Client: The target is the ArnR1-like winged helix-turn-helix domain-containing protein from Methanobrevibacter.

Target sequence: MSKDNDELLKLTSYVQISKYREKTLKSIGDEVKIPTNIAKDSGIRTNHISKVLSELKNKEIVECINEEARKGRLYRLTDTGKEVLETIKDKEE

Starting minibinder: QEESERDRRYRRRLRIFKIRLEVFRETRKEGKELDKEDKVRYLFFLAKQLKRILKESDSPEVRAQARILKKEAKDVFNKKERKEFERELE

Modelled complex:
């Protein structure tokens, strides 16, 4: 129980330490989006979005649901990513 | 009884601080340099968190633990980061 809470806090802090990670997470929300739409919605350049998505995917915060696609790769938050987002919204000060 | 409740709350905040410091350390270790703006914001956040505990806790044990964590944080930071962190602690 406390170890699970510590891991969630660690992932939340990993997102919060970077404004790009936080904006990307919030821009996806509970939707499924391609990187160009994430960039458009977050106001972040597409090359930065690609890097951030890779980082979040490595932490299992986001997932790509059509890995084989060369174009139009679709991303969504994992269950863990949704928990991180909820934690960030609860702690907004 | 209420003192114990407040101590438990502040002890949890100290544990959270320690985790956040570890995230900072690991971010630097991965070879990715934080954006300057993100770094300043995060150091301010850490300093504010620790300052609050040092100022508001009635428990000598909690304050002692906070001072130990302050020292640990300064050992993680480079010279410039320590300067920023300490400035916000003032």
């Amino acid at each position: 129980m406390s170890k699970d809470n510590d891991e969630l806090l660690k992932l939340t802090s990993y997102v919060q330490i970077s404004k790009y990670r936080e904006k990307t997470l919030k821009s996806i929300g509970d939707e499924v989006k391609i990187p160009t739409n994430i960039a458009k919605d977050s106001g972040i350049r597409t090359n930065h979005i690609s890097k951030v998505l890779s980082e979040l995917k490595n932490k299992e915060i986001v997932e790509c649901i059509n890995e084989e696609a060369r174009k139009g790769r679709l991303y969504r938050l994992t269950d863990t990513g949704k928990e991180v987002l909820e934690t960030i919204k609860d702690k907004e000060e | 009884q209420e003192e114990s409740e407040r101590d438990r709350r502040y002890r949890r905040r100290l544990r959270i601080f320690k985790i956040r410091l570890e995230v900072f350390r690991e971010t630097r270790k991965e070879g990715k340099e934080l954006d300057k703006e993100d770094k300043v914001r995060y150091l301010f956040f850490l300093a504010k968190q620790l300052k609050r505990i040092l100022k508001e806790s009635d428990s000598p044990e909690v304050r002692a633990q906070a001072r130990i964590l302050k020292k640990e944080a300064k050992d993680v930071f480079n010279k410039k980061e320590r300067k920023e962190f300490e400035r916000e602690l003032e």

Consultant: All structures and effects on binding discussed here are computer predictions, not measurements.

Client: What does R15K/T27A do? Binder Arg15 forms a salt bridge with target Asp6, and Thr27 grazes target Ile17.

Consultant: The modelled interface deteriorates sharply, leaving no reliable binding pose. The shorter lysine may reach Asp6 less well, though either substitution could be responsible.

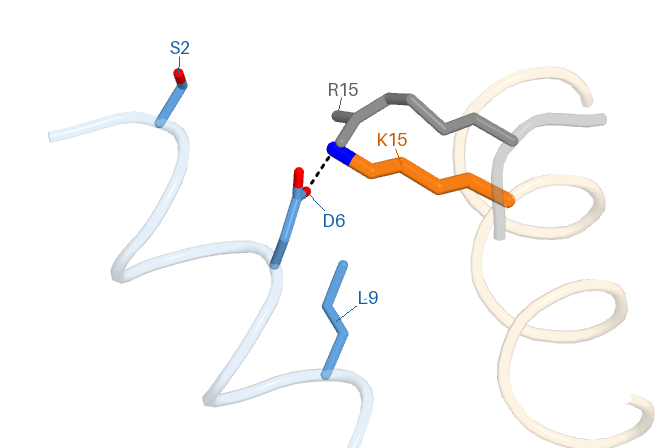
R15K is shown near target Ser2, Asp6 and Leu9, with the old side chain gray, the new one orange and target residues blue. Only one of the repeated predictions is pictured each time, with dashes for its possible hydrogen bonds; the discussion ignores those that don't recur across predictions.

Client: And L34M/R41F? Binder Leu34 rests against target Ile17, while Arg41 hydrogen-bonds to the target backbone at Gln16 and Ile17.

Consultant: There is a large deterioration, and the binder's placement becomes uncertain. Phenylalanine's side chain cannot donate those hydrogen bonds, which is a plausible cause.

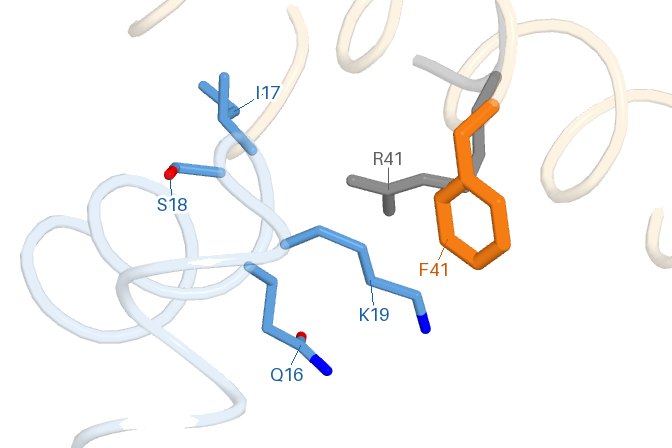
R41F appears beside target Gln16, Ile17, Ser18 and Lys19.

Client: In K32R/D38S, the original Lys32 pairs with target Glu55. Binder Asp38 touches target Ser18 and Lys19, hydrogen-bonding to the latter's backbone.

Consultant: This design deteriorates badly, with no dependable pose. Arginine keeps its position's positive charge, so I suspect the loss of the carboxylate beside Lys19.

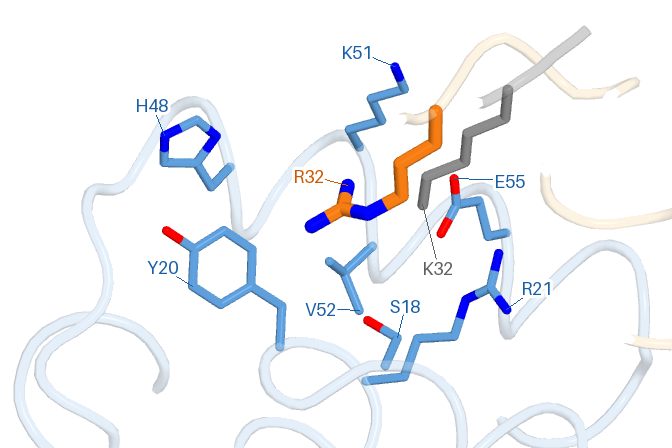
K32R is shown with target residues including Arg21, Lys51 and Glu55.

Client: What about F24Y/E26K? Binder Phe24 contacts target Ile17, and Glu26 makes a salt bridge with target Lys10.

Consultant: The modelled interface deteriorates greatly, and no clear arrangement emerges. Putting a lysine opposite Lys10 could turn attraction into repulsion.

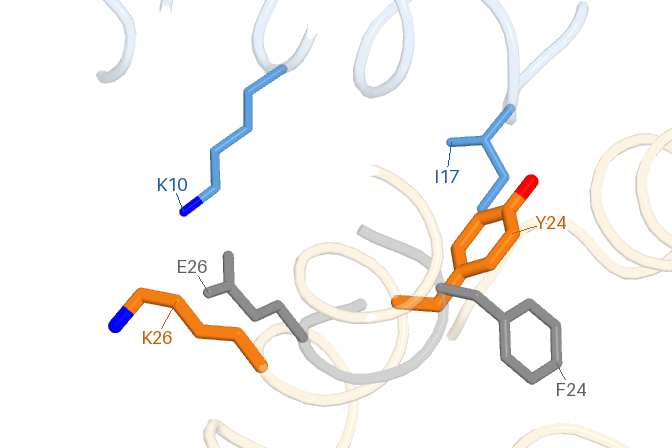
F24Y/E26K is laid onto the earlier pose, beside target Lys10 and Ile17.

Client: K32E/Y42Q replaces the lysine paired with target Glu55 and a tyrosine lying against target Ile17. How does it fare?

Consultant: The modelled interface improves greatly, making this the working design. Binder Gln42 still touches Ile17, while Glu32 meets target Lys51 but sits near the like-charged Glu55. Binder Thr27 gains a hydrogen bond to target Arg21, although binder Glu26 and Glu37 lose their salt bridges. An acid may suit this largely basic neighborhood, but neither substitution can be credited alone.

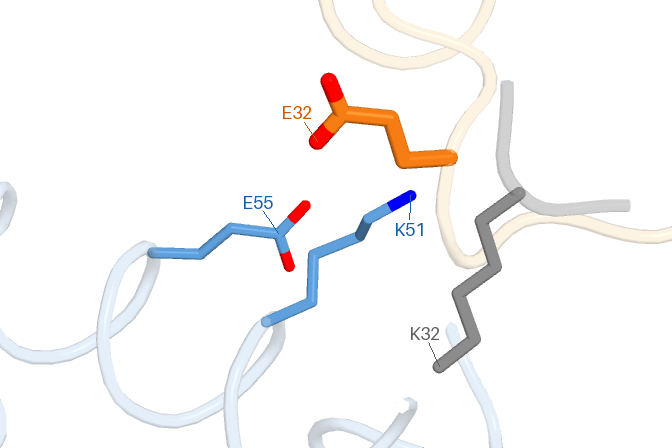
K32E is shown near target Lys51 and Glu55, with the old binder laid onto the new pose.

Client: From there, what does V23Y/L34I do? Binder Val23 nestles among target Lys10, Ser13, Tyr14 and Ile17, and Leu34 touches target Ile17 and Ser18.

Consultant: It causes a steep deterioration, and the pose shifts. Binder Tyr23 keeps Tyr14 and Ile17 and hydrogen-bonds to target Arg21, while Ile34 has no lasting contact. The ring may be too large for valine's niche.

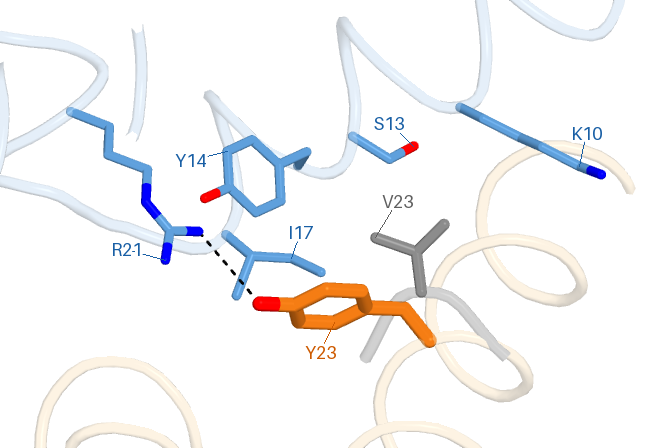
V23Y appears among target Lys10, Ser13, Tyr14, Ile17 and Arg21.

Client: And E30K/D38T? Binder Glu30 pairs with target Arg21. Binder Asp38 lies along target Ile17 to Lys19, engaging both that lysine's backbone and its charge.

Consultant: The modelled interface deteriorates severely, without a trustworthy pose. Both substitutions remove acids facing basic target residues, which probably explains it.

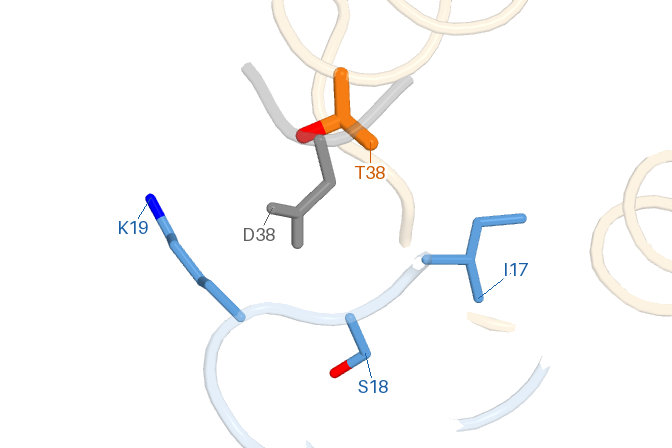
D38T is shown beside target Ile17, Ser18 and Lys19.

Client: How about Q1N/L34V? Binder Gln1 has no stable target contact, and Leu34 touches target Ile17 and Ser18.

Consultant: The modelled interface improves, and both substitutions join the working design. Binder Val34 keeps Ile17, and neighboring Glu33 gains contact with target His48, though Thr27 loses its hydrogen bond. The smaller valine may let the loop settle closer, but its effect is not isolated.

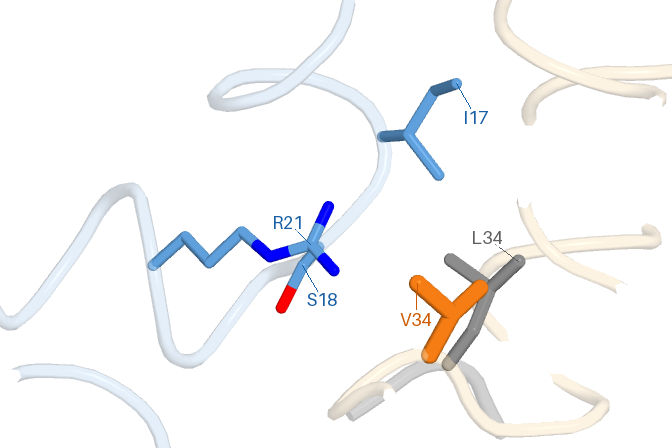
L34V appears near target Ile17, Ser18 and Arg21.

Client: What happens with Q42F/F45L? Binder Gln42 touches target Ile17, while Phe45 makes no consistent target contact.

Consultant: A large deterioration follows, and the binder cannot be placed with confidence. The new ring may fit poorly, or losing Phe45 may disturb the binder's own packing.

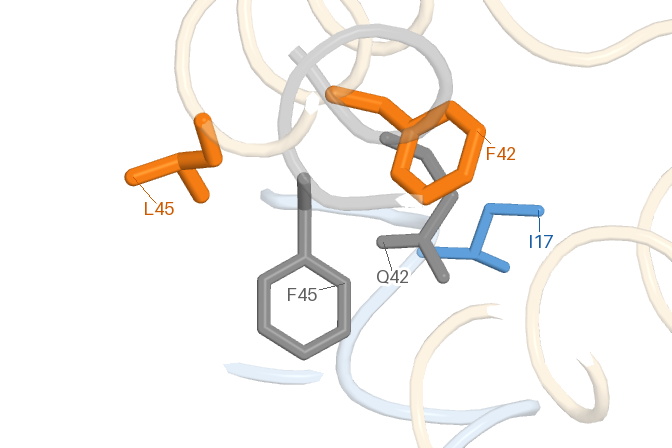
Q42F/F45L is shown with target Ile17.

Client: And R15N/E33K? Binder Arg15 pairs with target Asp6. Binder Glu33 lies against target His48, Lys51, Val52 and Glu55, with a hydrogen bond to His48 and backbone hydrogen bonds to target Ser18 and Glu55.

Consultant: The modelled interface deteriorates. Binder Asn15 hydrogen-bonds to Asp6 in place of the salt bridge, and Lys33 holds no steady contact. Losing the loop's network seems the likelier cost.

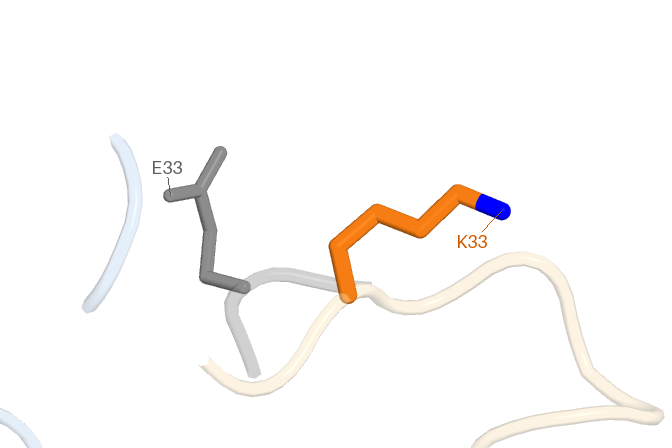
E33K is shown with the old binder laid onto the new pose and no target residue close enough to draw.

Client: What of V23F/Q42F? Binder Val23 sits among target Lys10, Ser13, Tyr14 and Ile17, and Gln42 also touches Ile17.

Consultant: This design deteriorates markedly. Both rings find contacts, including target Ser13 and Ile17, but the pose moves and binder Glu33 loses target Ser18 and His48. The added bulk may pry the loop away.

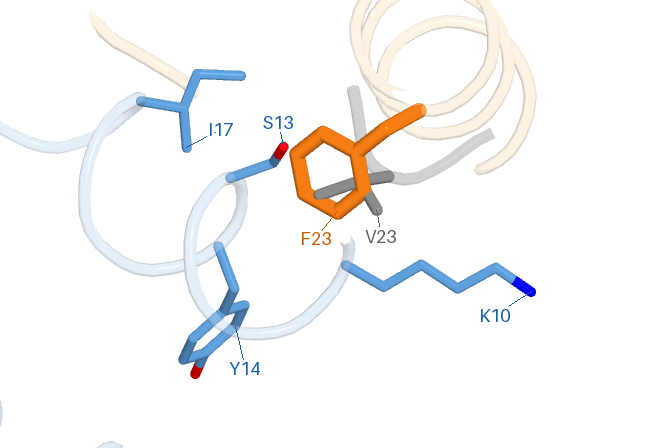
V23F appears among target Lys10, Ser13, Tyr14 and Ile17.

Client: I16T/V23F changes that same valine along with binder Ile16, which leans on target Leu9. What is predicted?

Consultant: The modelled interface deteriorates heavily, with no convincing pose. Threonine offers Leu9 less hydrophobic surface, and phenylalanine may crowd the target helix.

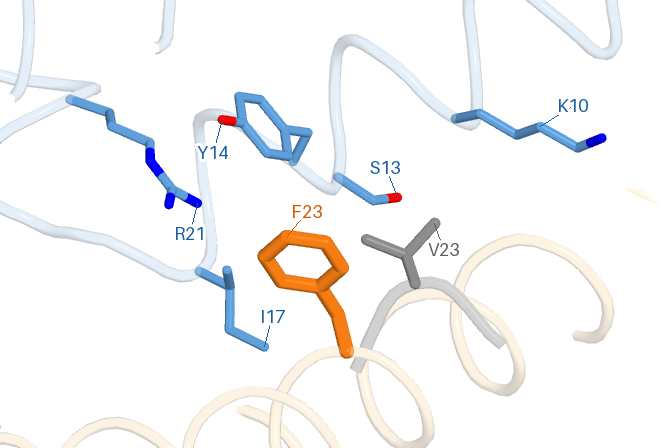
V23F is shown with target Lys10, Ser13, Tyr14, Ile17 and Arg21.

Client: And I19V/Q42F? Binder Ile19 spans target Asp6, Leu9 and Lys10, and Gln42 meets target Ile17.

Consultant: The deterioration is large. Binder Val19 no longer reaches Asp6, and Phe42 finds no stable partner, so thinner packing at both sites may be responsible.

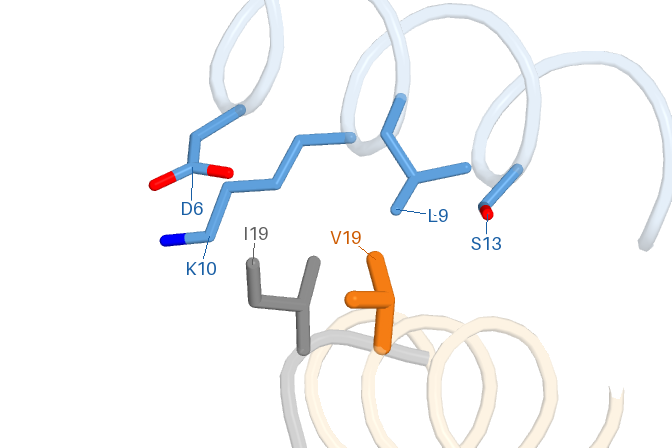
I19V appears beside target Asp6, Leu9, Lys10 and Ser13.

Client: How does R20K/V23Y do? Binder Arg20 lies near the like-charged target Lys91, and Val23 fills its niche beside target Tyr14.

Consultant: The modelled interface deteriorates drastically, leaving the pose unresolved. Lysine keeps the positive charge, and the other designs with an aromatic at binder position 23 suggest that bulk there is the problem.

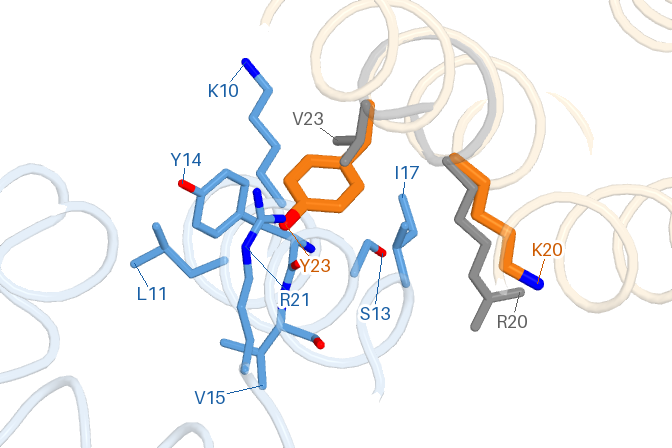
R20K/V23Y is laid onto the earlier pose, near target residues including Lys10, Ser13, Tyr14 and Ile17.

Client: What about I19V/R20K, changing the isoleucine on target Asp6, Leu9 and Lys10 and the arginine near target Lys91?

Consultant: With this pair, the modelled interface deteriorates. Binder Val19 loses Asp6, and Lys20 only brushes target Leu9 and Ser13. Any relief from repulsion apparently fails to offset the lost packing.

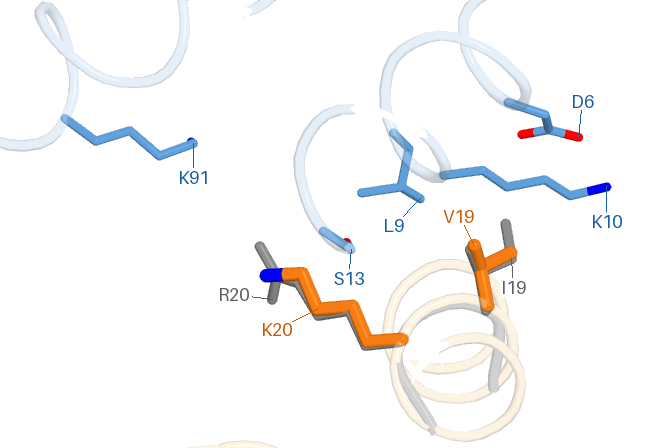
I19V/R20K is shown with target Asp6, Leu9, Lys10, Ser13 and Lys91.

Client: And I19V/F24Y? Binder Ile19 has those same three partners, while Phe24 now only skims target Ile17.

Consultant: A pronounced deterioration results. Binder Tyr24 rests on Ile17, but the pose shifts: binder Val19 and Arg15 lose target Asp6, and Ile16 loses target Leu9. That end of the binder's first helix appears to loosen.

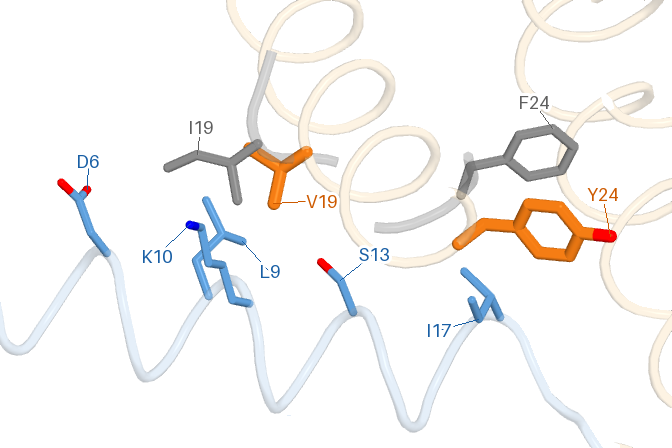
I19V/F24Y appears with target Asp6, Leu9, Lys10, Ser13 and Ile17.

Client: What does T27M/D38S do? Binder Thr27 grazes target Ile17. Binder Asp38 touches target Ile17 and Ser18 and holds Lys19 by backbone and charge.

Consultant: The modelled interface deteriorates strongly. Binder Met27 contacts Ile17, and Ser38 keeps the backbone hydrogen bond but not the salt bridge. Binder Glu33 also loses target Ser18 and His48. A hydrogen bond alone may be insufficient at position 38, though methionine could contribute to the loss.

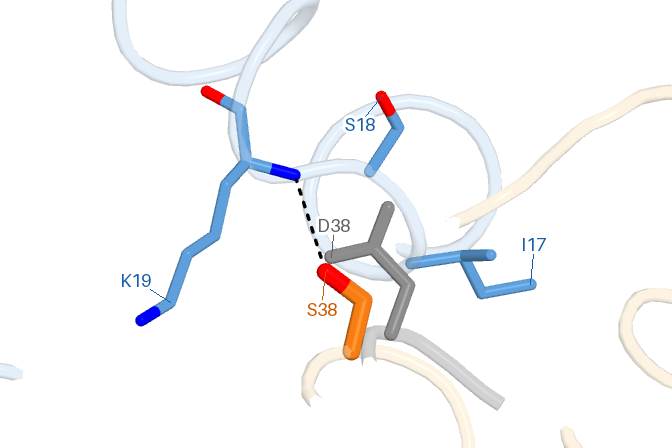
D38S is shown beside target Ile17, Ser18 and Lys19.

Client: Which design comes out best overall?

Consultant: It is the working design carrying Q1N/K32E/L34V/Y42Q. Its interface is confidently predicted and greatly improved over the start.

Final sequence: NEESERDRRYRRRLRIFKIRLEVFRETRKEGEEVDKEDKVRQLFFLAKQLKRILKESDSPEVRAQARILKKEAKDVFNKKERKEFERELE

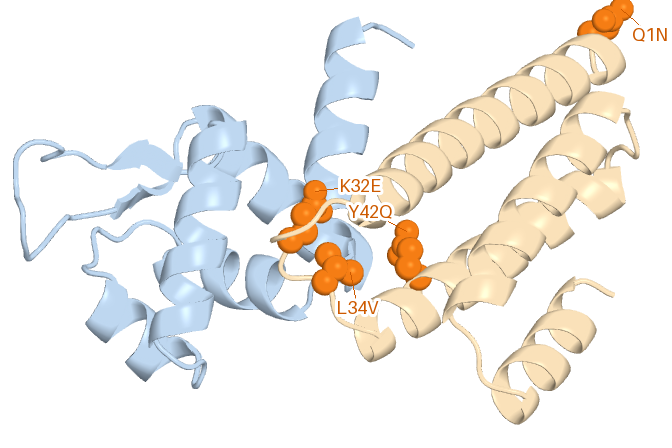
The whole final complex shows the target in pale blue and the binder in pale orange, with side chains that differ from the start as orange spheres.

Client: So what does this target want from a binder?

Consultant: On the binder's first helix, the predictions favor Arg15 opposite target Asp6, isoleucines at 16 and 19 against target Leu9, and a compact Val23 among target Lys10, Ser13, Tyr14 and Ile17.

In the loop and second helix, they favor acids. In the best design, binder Glu32 pairs with target Arg21, Glu33 hydrogen-bonds to target His48, and Asp35, Glu37 and Asp38 all pair with target Lys19. Binder Val34 and Gln42 cover target Ile17, while Arg41 donates hydrogen bonds to the adjacent target backbone.

The predictions argue against aromatics at binder position 23, phenylalanine at 41 or 42, shortening Ile19, and removing the acids at 33 or 38. Because the substitutions come in pairs, each preference is an inference. Together they favor snug aliphatic packing along the target helix, with carboxylates facing the basic residues beside it.